# Side-chain swaps in a minibinder for a methyltransferase DNA-binding domain protein

The target was the methylated-DNA-[protein]-cysteine S-methyltransferase DNA binding domain-containing protein from the Patescibacteria group.

Target sequence: MSFFEDVYRVVKEIPQGEIMTYGQVARAIGTRDARRVGQALHANKDRNVPCHRVVFADGSLAPGYAFGGLEEQKKRLVAEGVKFEREKVDLVNSSFVFGESG

Starting minibinder: DEDDSVLEDNPEGIRLWMMMFTAFISKYEAQGVTFTEKHYEQIGRITEKYAREIMRTGEVEGTLAKHEAEALEVVKEAQ

Predicted complex (target, then binder):
């Protein structure tokens, strides 16, 4: 399976109302290359992959050129119940831990 | 830090890098260019060079122009 397909598998697992960072997605696949994760999500054509649920490590959102803008990403996350502090996601209360069961 | 494999160390720098990268890629993909993973990597390295320059100097417009000019070499290769 390609690296891009591995990224999509992990991102599909993020529940509504939760997020992962690019670095967390990379780690779930066994790499530290968060940039490649960003490249994969930019290339994504599958509407069922919730790319809007992936954010930067400081909680900031993706720049607005590929996804209908920061405002669209924020709108979707707010609709899913994700909390914001100014323009950043509250990572303490919103982060998904891939592969862990409680 | 100088380690490219650890993007989470400087969130502001990584955000700038991602903004510049996605803006450039999307512009040419909208024009019908298809980039391979190799092209993504090449453009990513060019983008990192100029994102670091912006962070260091504060010169935005001139540096963005240099970024586009150099990254266009990859677009030529992809066509």
């Amino acid at each position: 399976m390609s690296f891009f397909e591995d990224v999509y598998r992990v991102v599909k697992e993020i529940p509504q109302g939760e997020i992962m960072t690019y670095g967390q997605v990379a780690r779930a696949i066994g790499t530290r290359d968060a940039r490649r994760v960003g490249q994969a999500l930019h290339a994504n054509k599958d509407r069922n992959v919730p790319c809007h649920r992936v954010v930067f490590a400081d909680g900031s959102l993706a720049p607005g050129y590929a996804f209908g803008g920061l405002e669209e990403q924020k709108k979707r996350l707010v609709a899913e119940g994700v909390k914001f502090e100014r323009e950043k996601v509250d990572l303490v209360n919103s982060s998904f831990v891939f592969g862990e069961s409680g | 830090d100088e380690d490219d494999s650890v993007l989470e160390d400087n969130p502001e720098g990584i955000r700038l890098w991602m903004m510049m990268f996605t803006a450039f890629i999307s512009k040419y993909e909208a024009q019908g260019v298809t980039f391979t993973e190799k092209h993504y990597e090449q453009i990513g390295r060019i983008t990192e060079k100029y994102a670091r320059e912006i962070m260091r100097t504060g010169e935005v417009e001139g540096t963005l122009a240099k970024h586009e000019a150099e990254a266009l070499e990859v677009v030529k290769e992809a066509q």

All structures and binding outcomes here came from a structure prediction model, and none was measured.

## The binder's N-terminal end and second helix

The first variant combined S5K and E29D. In the starting design, the initial baseline, binder S5 grazed target R32 and D33, while E29 just reached target H42. Predicted binding was about the same, and neither swap was kept. The model could not place this variant reliably, so its contacts offered no explanation.

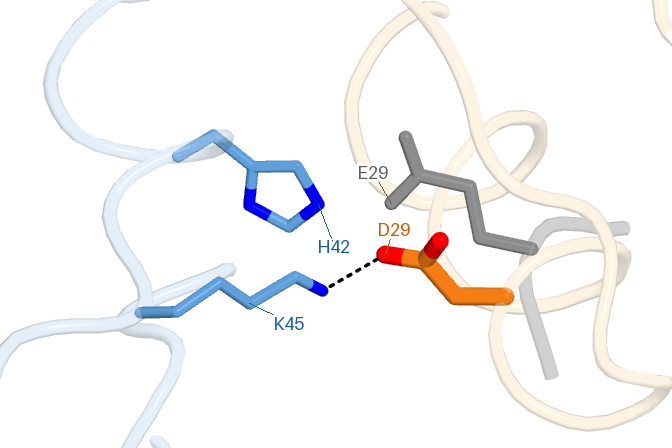
E29D near target H42 and K45, with the old side chain gray, the new one orange and target residues blue. Each close-up shows one of several predicted models, with close polar atoms joined by dashes; the description keeps to bonds found in a majority of the models.

Next came E8N with R15Y. Binder E8 had hydrogen-bonded to the backbone of target G23, while R15 lay against target F56, formed a salt bridge with D58 and hydrogen-bonded to S60. Predicted binding held level, and the baseline stayed. N8 only skimmed the target, but Y15 rested on target F56, S60 and P63. The broad ring may have made up for the lost polar bonds.

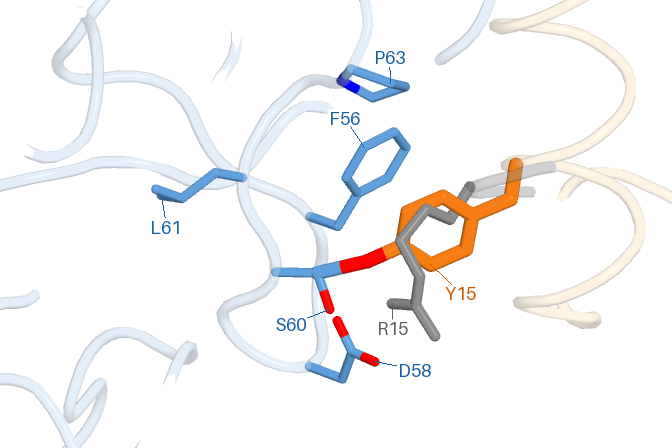
R15Y among target F56, D58, S60 and P63.

I14V shortened a helix 2 side chain that sat on target F56. It made little difference to predicted binding and was set aside. Valine still reached target F56 and also touched A34, so it probably preserved enough nonpolar contact.

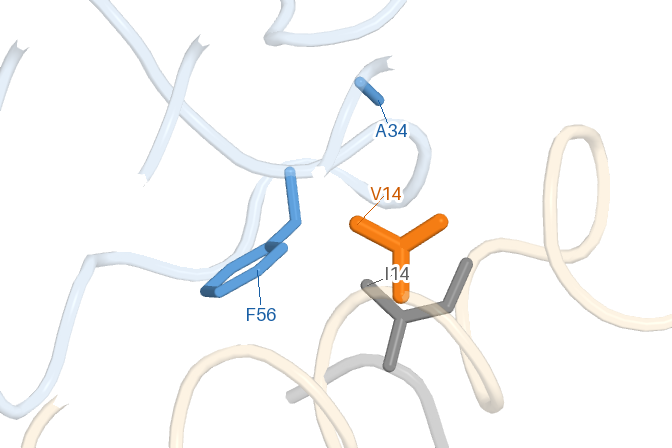
I14V beside target A34 and F56.

D4E and S5N altered residues with only glancing contacts, D4 to target R35 and S5 to target R32 and D33. With predicted binding essentially unchanged, the baseline stood. Binder E4 leaned on target R32, which also paired with binder D1, while N5 found no lasting partner. Such contacts near a chain end may be too mobile to add much.

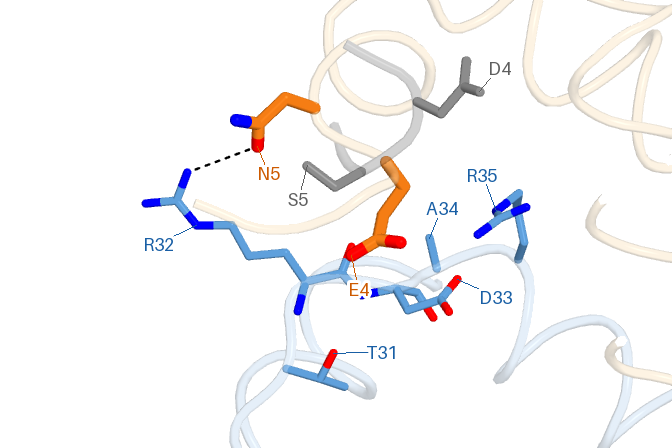
D4E and S5N near target R32, D33 and R35.

S5Y replaced the same lightly engaged serine, alongside I25Q at a helix 2 residue resting on target H42. Predicted binding was neither stronger nor weaker, and both swaps were dropped. Y5 made no consistent contact, and Q25 still lay on target H42, suggesting that this spot did not require a large hydrophobic residue.

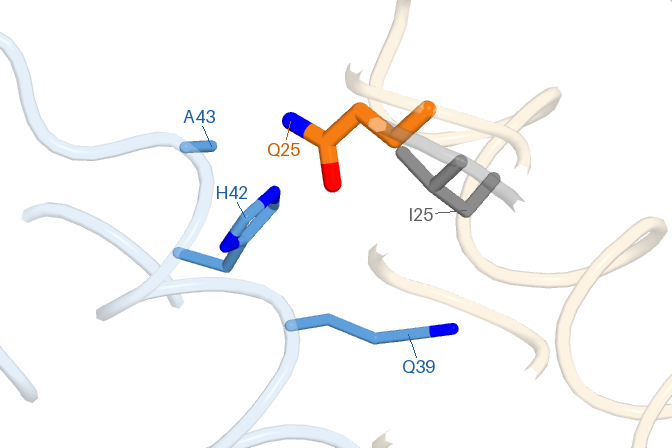
I25Q beside target Q39, H42 and A43.

## Around target R35, F56 and the flanking contacts

E8N returned, now with E41D in helix 3. Binder E8 had bonded to the backbone of target G23, and E41 had brushed target Q39. Predicted binding was stronger, and this variant became the baseline. N8 hydrogen-bonded to the backbone of target R32, and D41 formed a salt bridge with target R35. Binder M18 lost its contact with target G38, and Y40 its backbone bond to target Q39. The shorter side chains may have fitted this arginine-rich stretch better, but neither swap was tested alone.

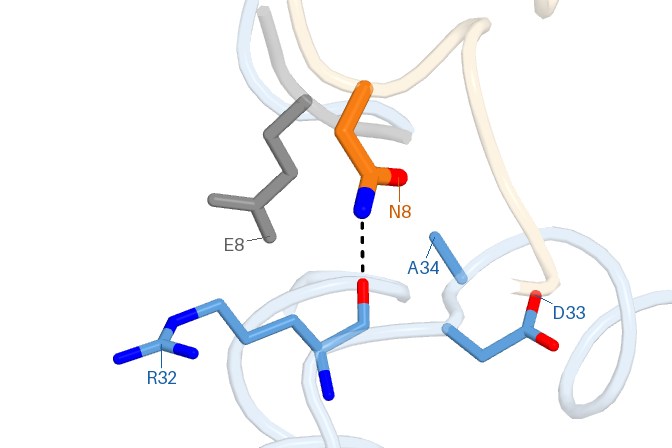
E8N near target R32, D33 and A34, with the old binder laid onto the new pose.

M19Y and E37K changed residues that had rested on target P63 and F4, respectively. Predicted binding became much weaker, and the pair was rejected. No trustworthy pose emerged. A lysine near target R36 might have been repelled, or the tyrosine might have been too bulky, but both ideas were conjecture.

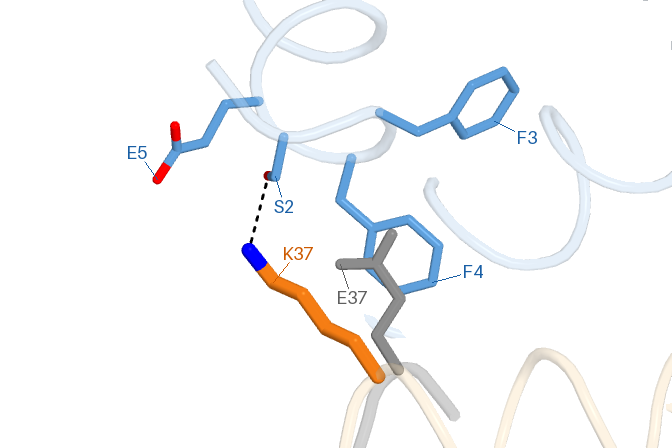
E37K near target S2, F3, F4 and E5.

I14L moved the branch point of the side chain lying on target F56. Predicted binding was much stronger, and L14 joined the baseline. Leucine kept that contact and extended to target Y22, A34 and R35, while binder R15 gained target P63. Because leucine and isoleucine are isomers, shape was the likely cause: branching farther from the backbone seemed to fill this pocket more fully.

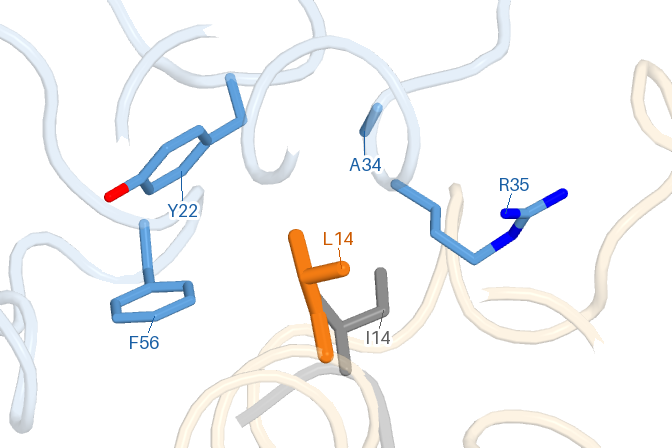
I14L among target Y22, A34, R35 and F56.

## Target H42 and the edges of the interface

I25V and E29R both faced target H42, which I25 had pressed against and E29 had scarcely reached. Predicted binding hardly moved, so neither was adopted. V25 kept its contact, R29 hydrogen-bonded to the histidine's side chain and backbone, and binder D41 gained a salt bridge with target R36. Binder Y40, however, came away from target Q39 and H42, perhaps cancelling the gains.

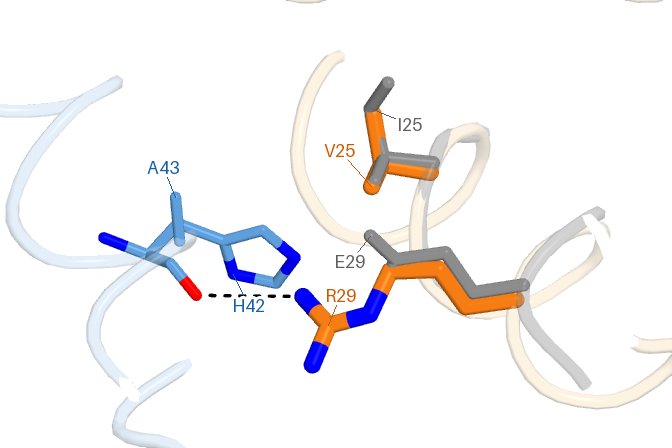
E29R and I25V beside target H42 and A43.

D3N was paired with P11G. Binder D3 had hydrogen-bonded to target T31, and P11 had sat against target D58. The result was far weaker predicted binding, and the baseline was retained. Neither new residue held on to the target, and binder N8 lost its bonds to the backbone of target R32 and A34. Trading rigid proline for flexible glycine may have loosened the start of helix 2, though losing the aspartate could also have mattered.

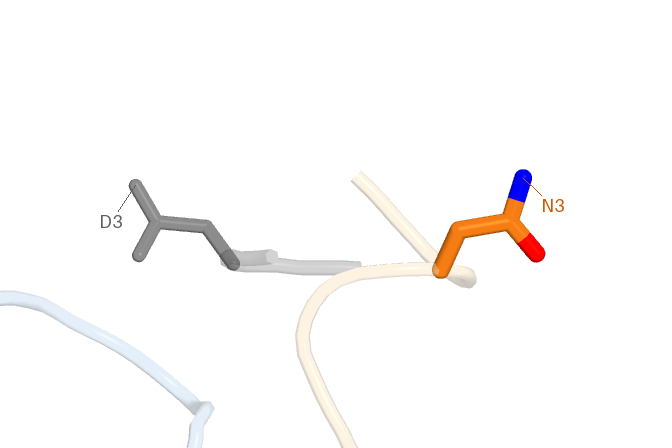
D3N, with the old binder laid onto the new pose and no target residue close enough to draw.

F21T and T22Y changed neighbours in helix 2, where F21 had covered target Q39 and H42 and T22 had also touched that histidine. Predicted binding weakened sharply, and both were discarded. T21 only grazed target Q39. The binder's new Y22 contacted target G38 and H42 and bonded to the G38 backbone, but binder D41 lost its salt bridge with target R35. A ring at position 22 apparently could not replace one at 21, or was itself disruptive.

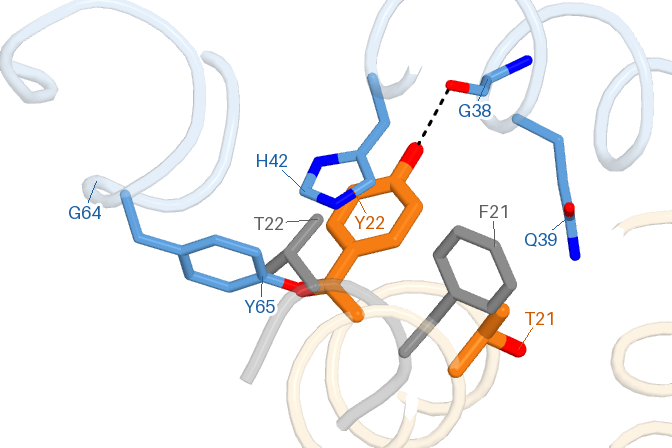
T22Y and F21T near target G38, Q39 and H42.

E37Y alone replaced the helix 3 glutamate lying against target F4. This variant had weaker predicted binding and was not kept. Y37 hydrogen-bonded to target R36 but no longer rested on F4, while binder F21 lost target H42 and D41 its bridge to target R35. The larger, uncharged side chain probably suited this basic edge less well.

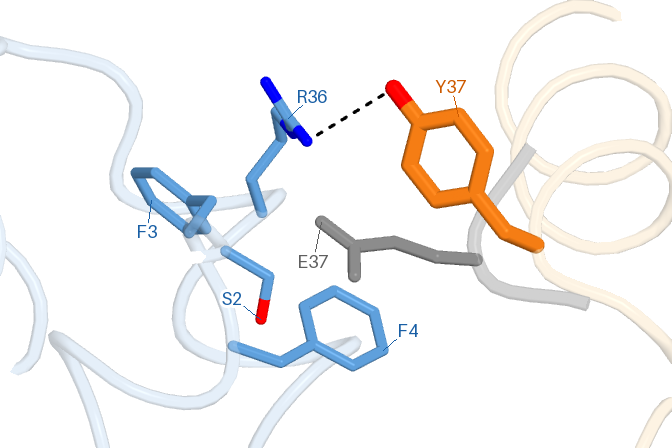
E37Y near target S2, F4 and R36.

I25A and E48D shortened two side chains: I25 had lain on target H42, and E48 had both touched and ion-paired with target R35. Predicted binding strengthened, and the pair entered the baseline. A25 and D48 kept those same contacts. Binder D4 and L7 now engaged target R35 as D41 released it, and N8 settled against target A34. Smaller residues may have allowed a snugger fit, but the credit could not be divided between them.

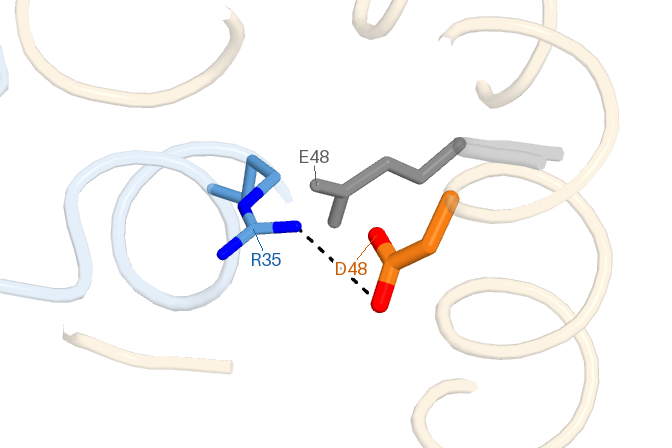
E48D beside target R35.

## The target's F56 loop and neighbouring surfaces

R15I came with E29F. Binder R15 had engaged target F56, D58 and S60, and E29 by now lay against target H42 and hydrogen-bonded to it. Much weaker predicted binding ruled the variant out. I15 retained only target F56, F29 shifted to target K45, and binder A25 lost target H42. Stripping polar bonds from both sites was a plausible cause.

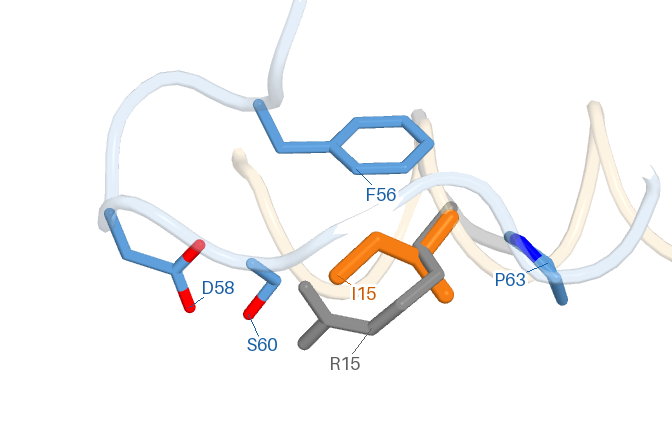
R15I among target F56, D58, S60 and P63.

L14P and W17K replaced the leucine among target Y22, A34, R35 and F56 and the tryptophan spanning target R35 and Q39. Predicted binding fell steeply, leaving the baseline in place. P14 reached only target F56, K17 had no stable partner, and binder N8 lost backbone bonds to the target. Proline may have distorted the helix, and lysine would probably be unwelcome beside a target arginine.

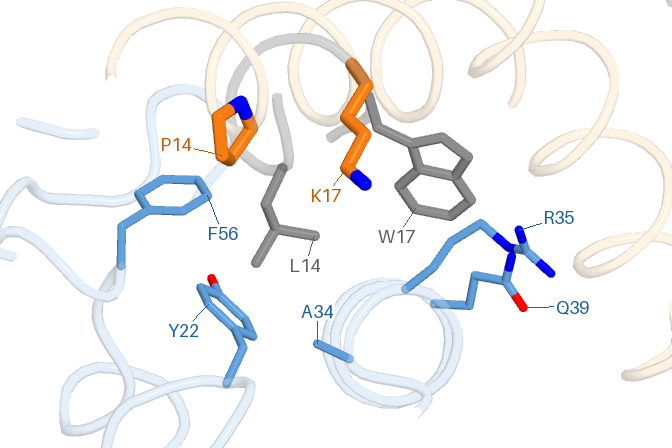
L14P and W17K near target Y22, R35, Q39 and F56.

R15M was combined with G44N. The arginine had contacted target F56, D58 and S60, while the helix 3 glycine had barely met target Q39. This pair was predicted to bind far more weakly and was dropped. M15 kept only target F56, and N44 hydrogen-bonded to target Q39, which lost its contact with binder W17. Either the missing polar bonds at position 15 or crowding near the tryptophan could have been responsible.

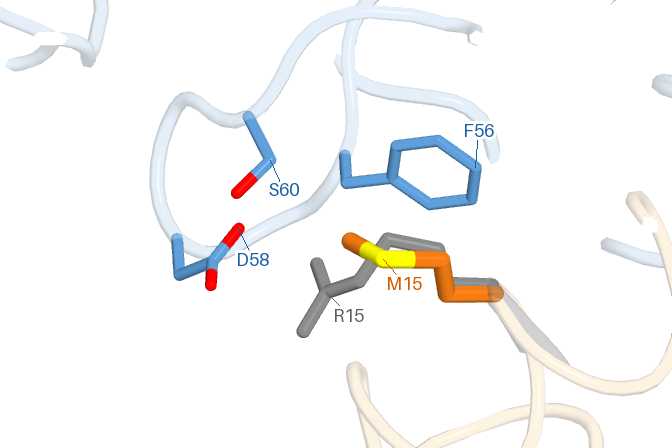
R15M beside target F56, D58 and S60.

E29Y and E37V exchanged two glutamates. E29 had bonded to target H42, while E37 had hydrogen-bonded to target S2, rested on F4 and paired with R36. Predicted binding was much weaker, and neither swap was carried forward. Y29 merely brushed target K45, and V37 kept only target F4, which binder Y40 lost. The vanished polar bonds likely contributed, although the two effects were not separated.

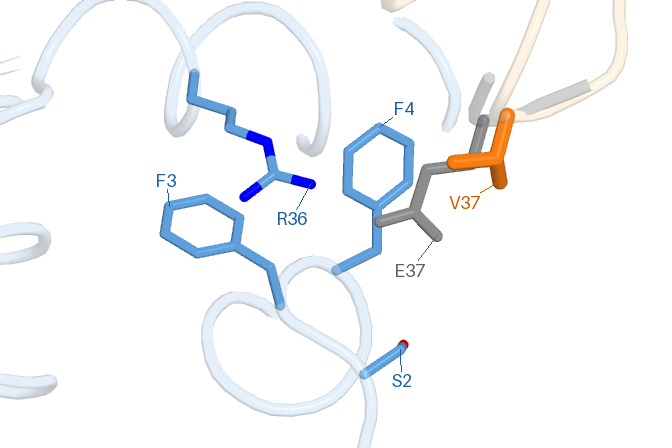
E37V near target S2, F4 and R36.

E2L and L14F changed a loop residue that skimmed target R32 and R35 and the leucine nestled among target Y22, A34, R35 and F56. Predicted binding stayed about even, so the baseline remained. L2 made no persistent contact, and F14 reached the same partners as leucine, though binder N8 lost its hold on target D33 and A34. The pocket seemed to accept a ring without rewarding it.

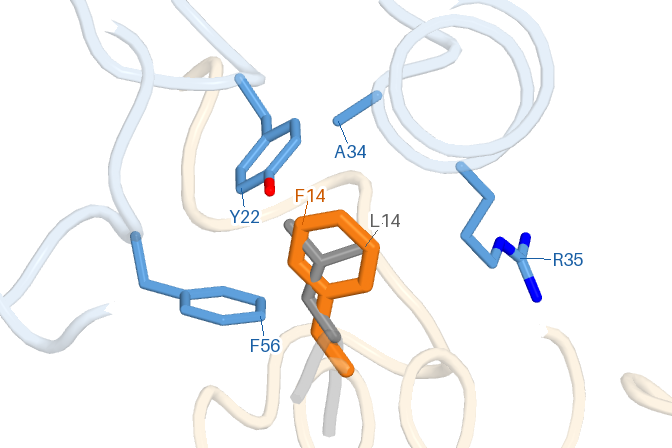
L14F among target Y22, A34, R35 and F56.

## The whole interface

The best design carried E8N, I14L, I25A, E41D and E48D, and its predicted binding was much stronger than that of the start, with a confidently modelled interface.

Final sequence: DEDDSVLNDNPEGLRLWMMMFTAFASKYEAQGVTFTEKHYDQIGRITDKYAREIMRTGEVEGTLAKHEAEALEVVKEAQ

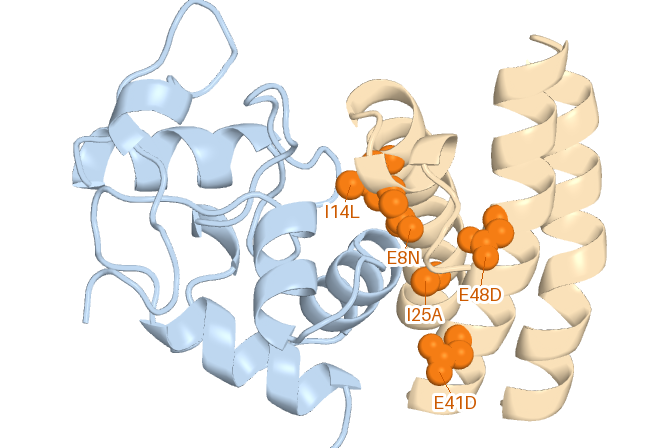
The final complex, with the target pale blue, the binder pale orange and side chains that differ from the start as orange spheres.

The predictions favored a hydrophobic residue at binder position 14 that reached target Y22, A34, R35 and F56. Leucine gave the clearest single gain, phenylalanine appeared comparable, and the β-branched isoleucine and valine did less well. Binder P11, W17, M18, M19, F21, T22 and Y40 supplied the surrounding packing, while alanine sufficed at position 25.

Around that core, the predictions favored acidic residues at binder positions 37, 41 and 48, facing target R35 and R36, and asparagine at 8 to bond with the target backbone. Position 15 did best with arginine or tyrosine, which both reached beyond target F56 to S60, and position 29 tolerated either charge beside target H42.

The predictions argued against replacing binder E37, placing glycine at 11 or proline at 14, and removing the rings at 17 or 21. They also disfavored isoleucine or methionine at 15 and aromatic residues at 29. Apart from E37Y, these warnings came from paired swaps, so each was less certain for the single residue than for the pair.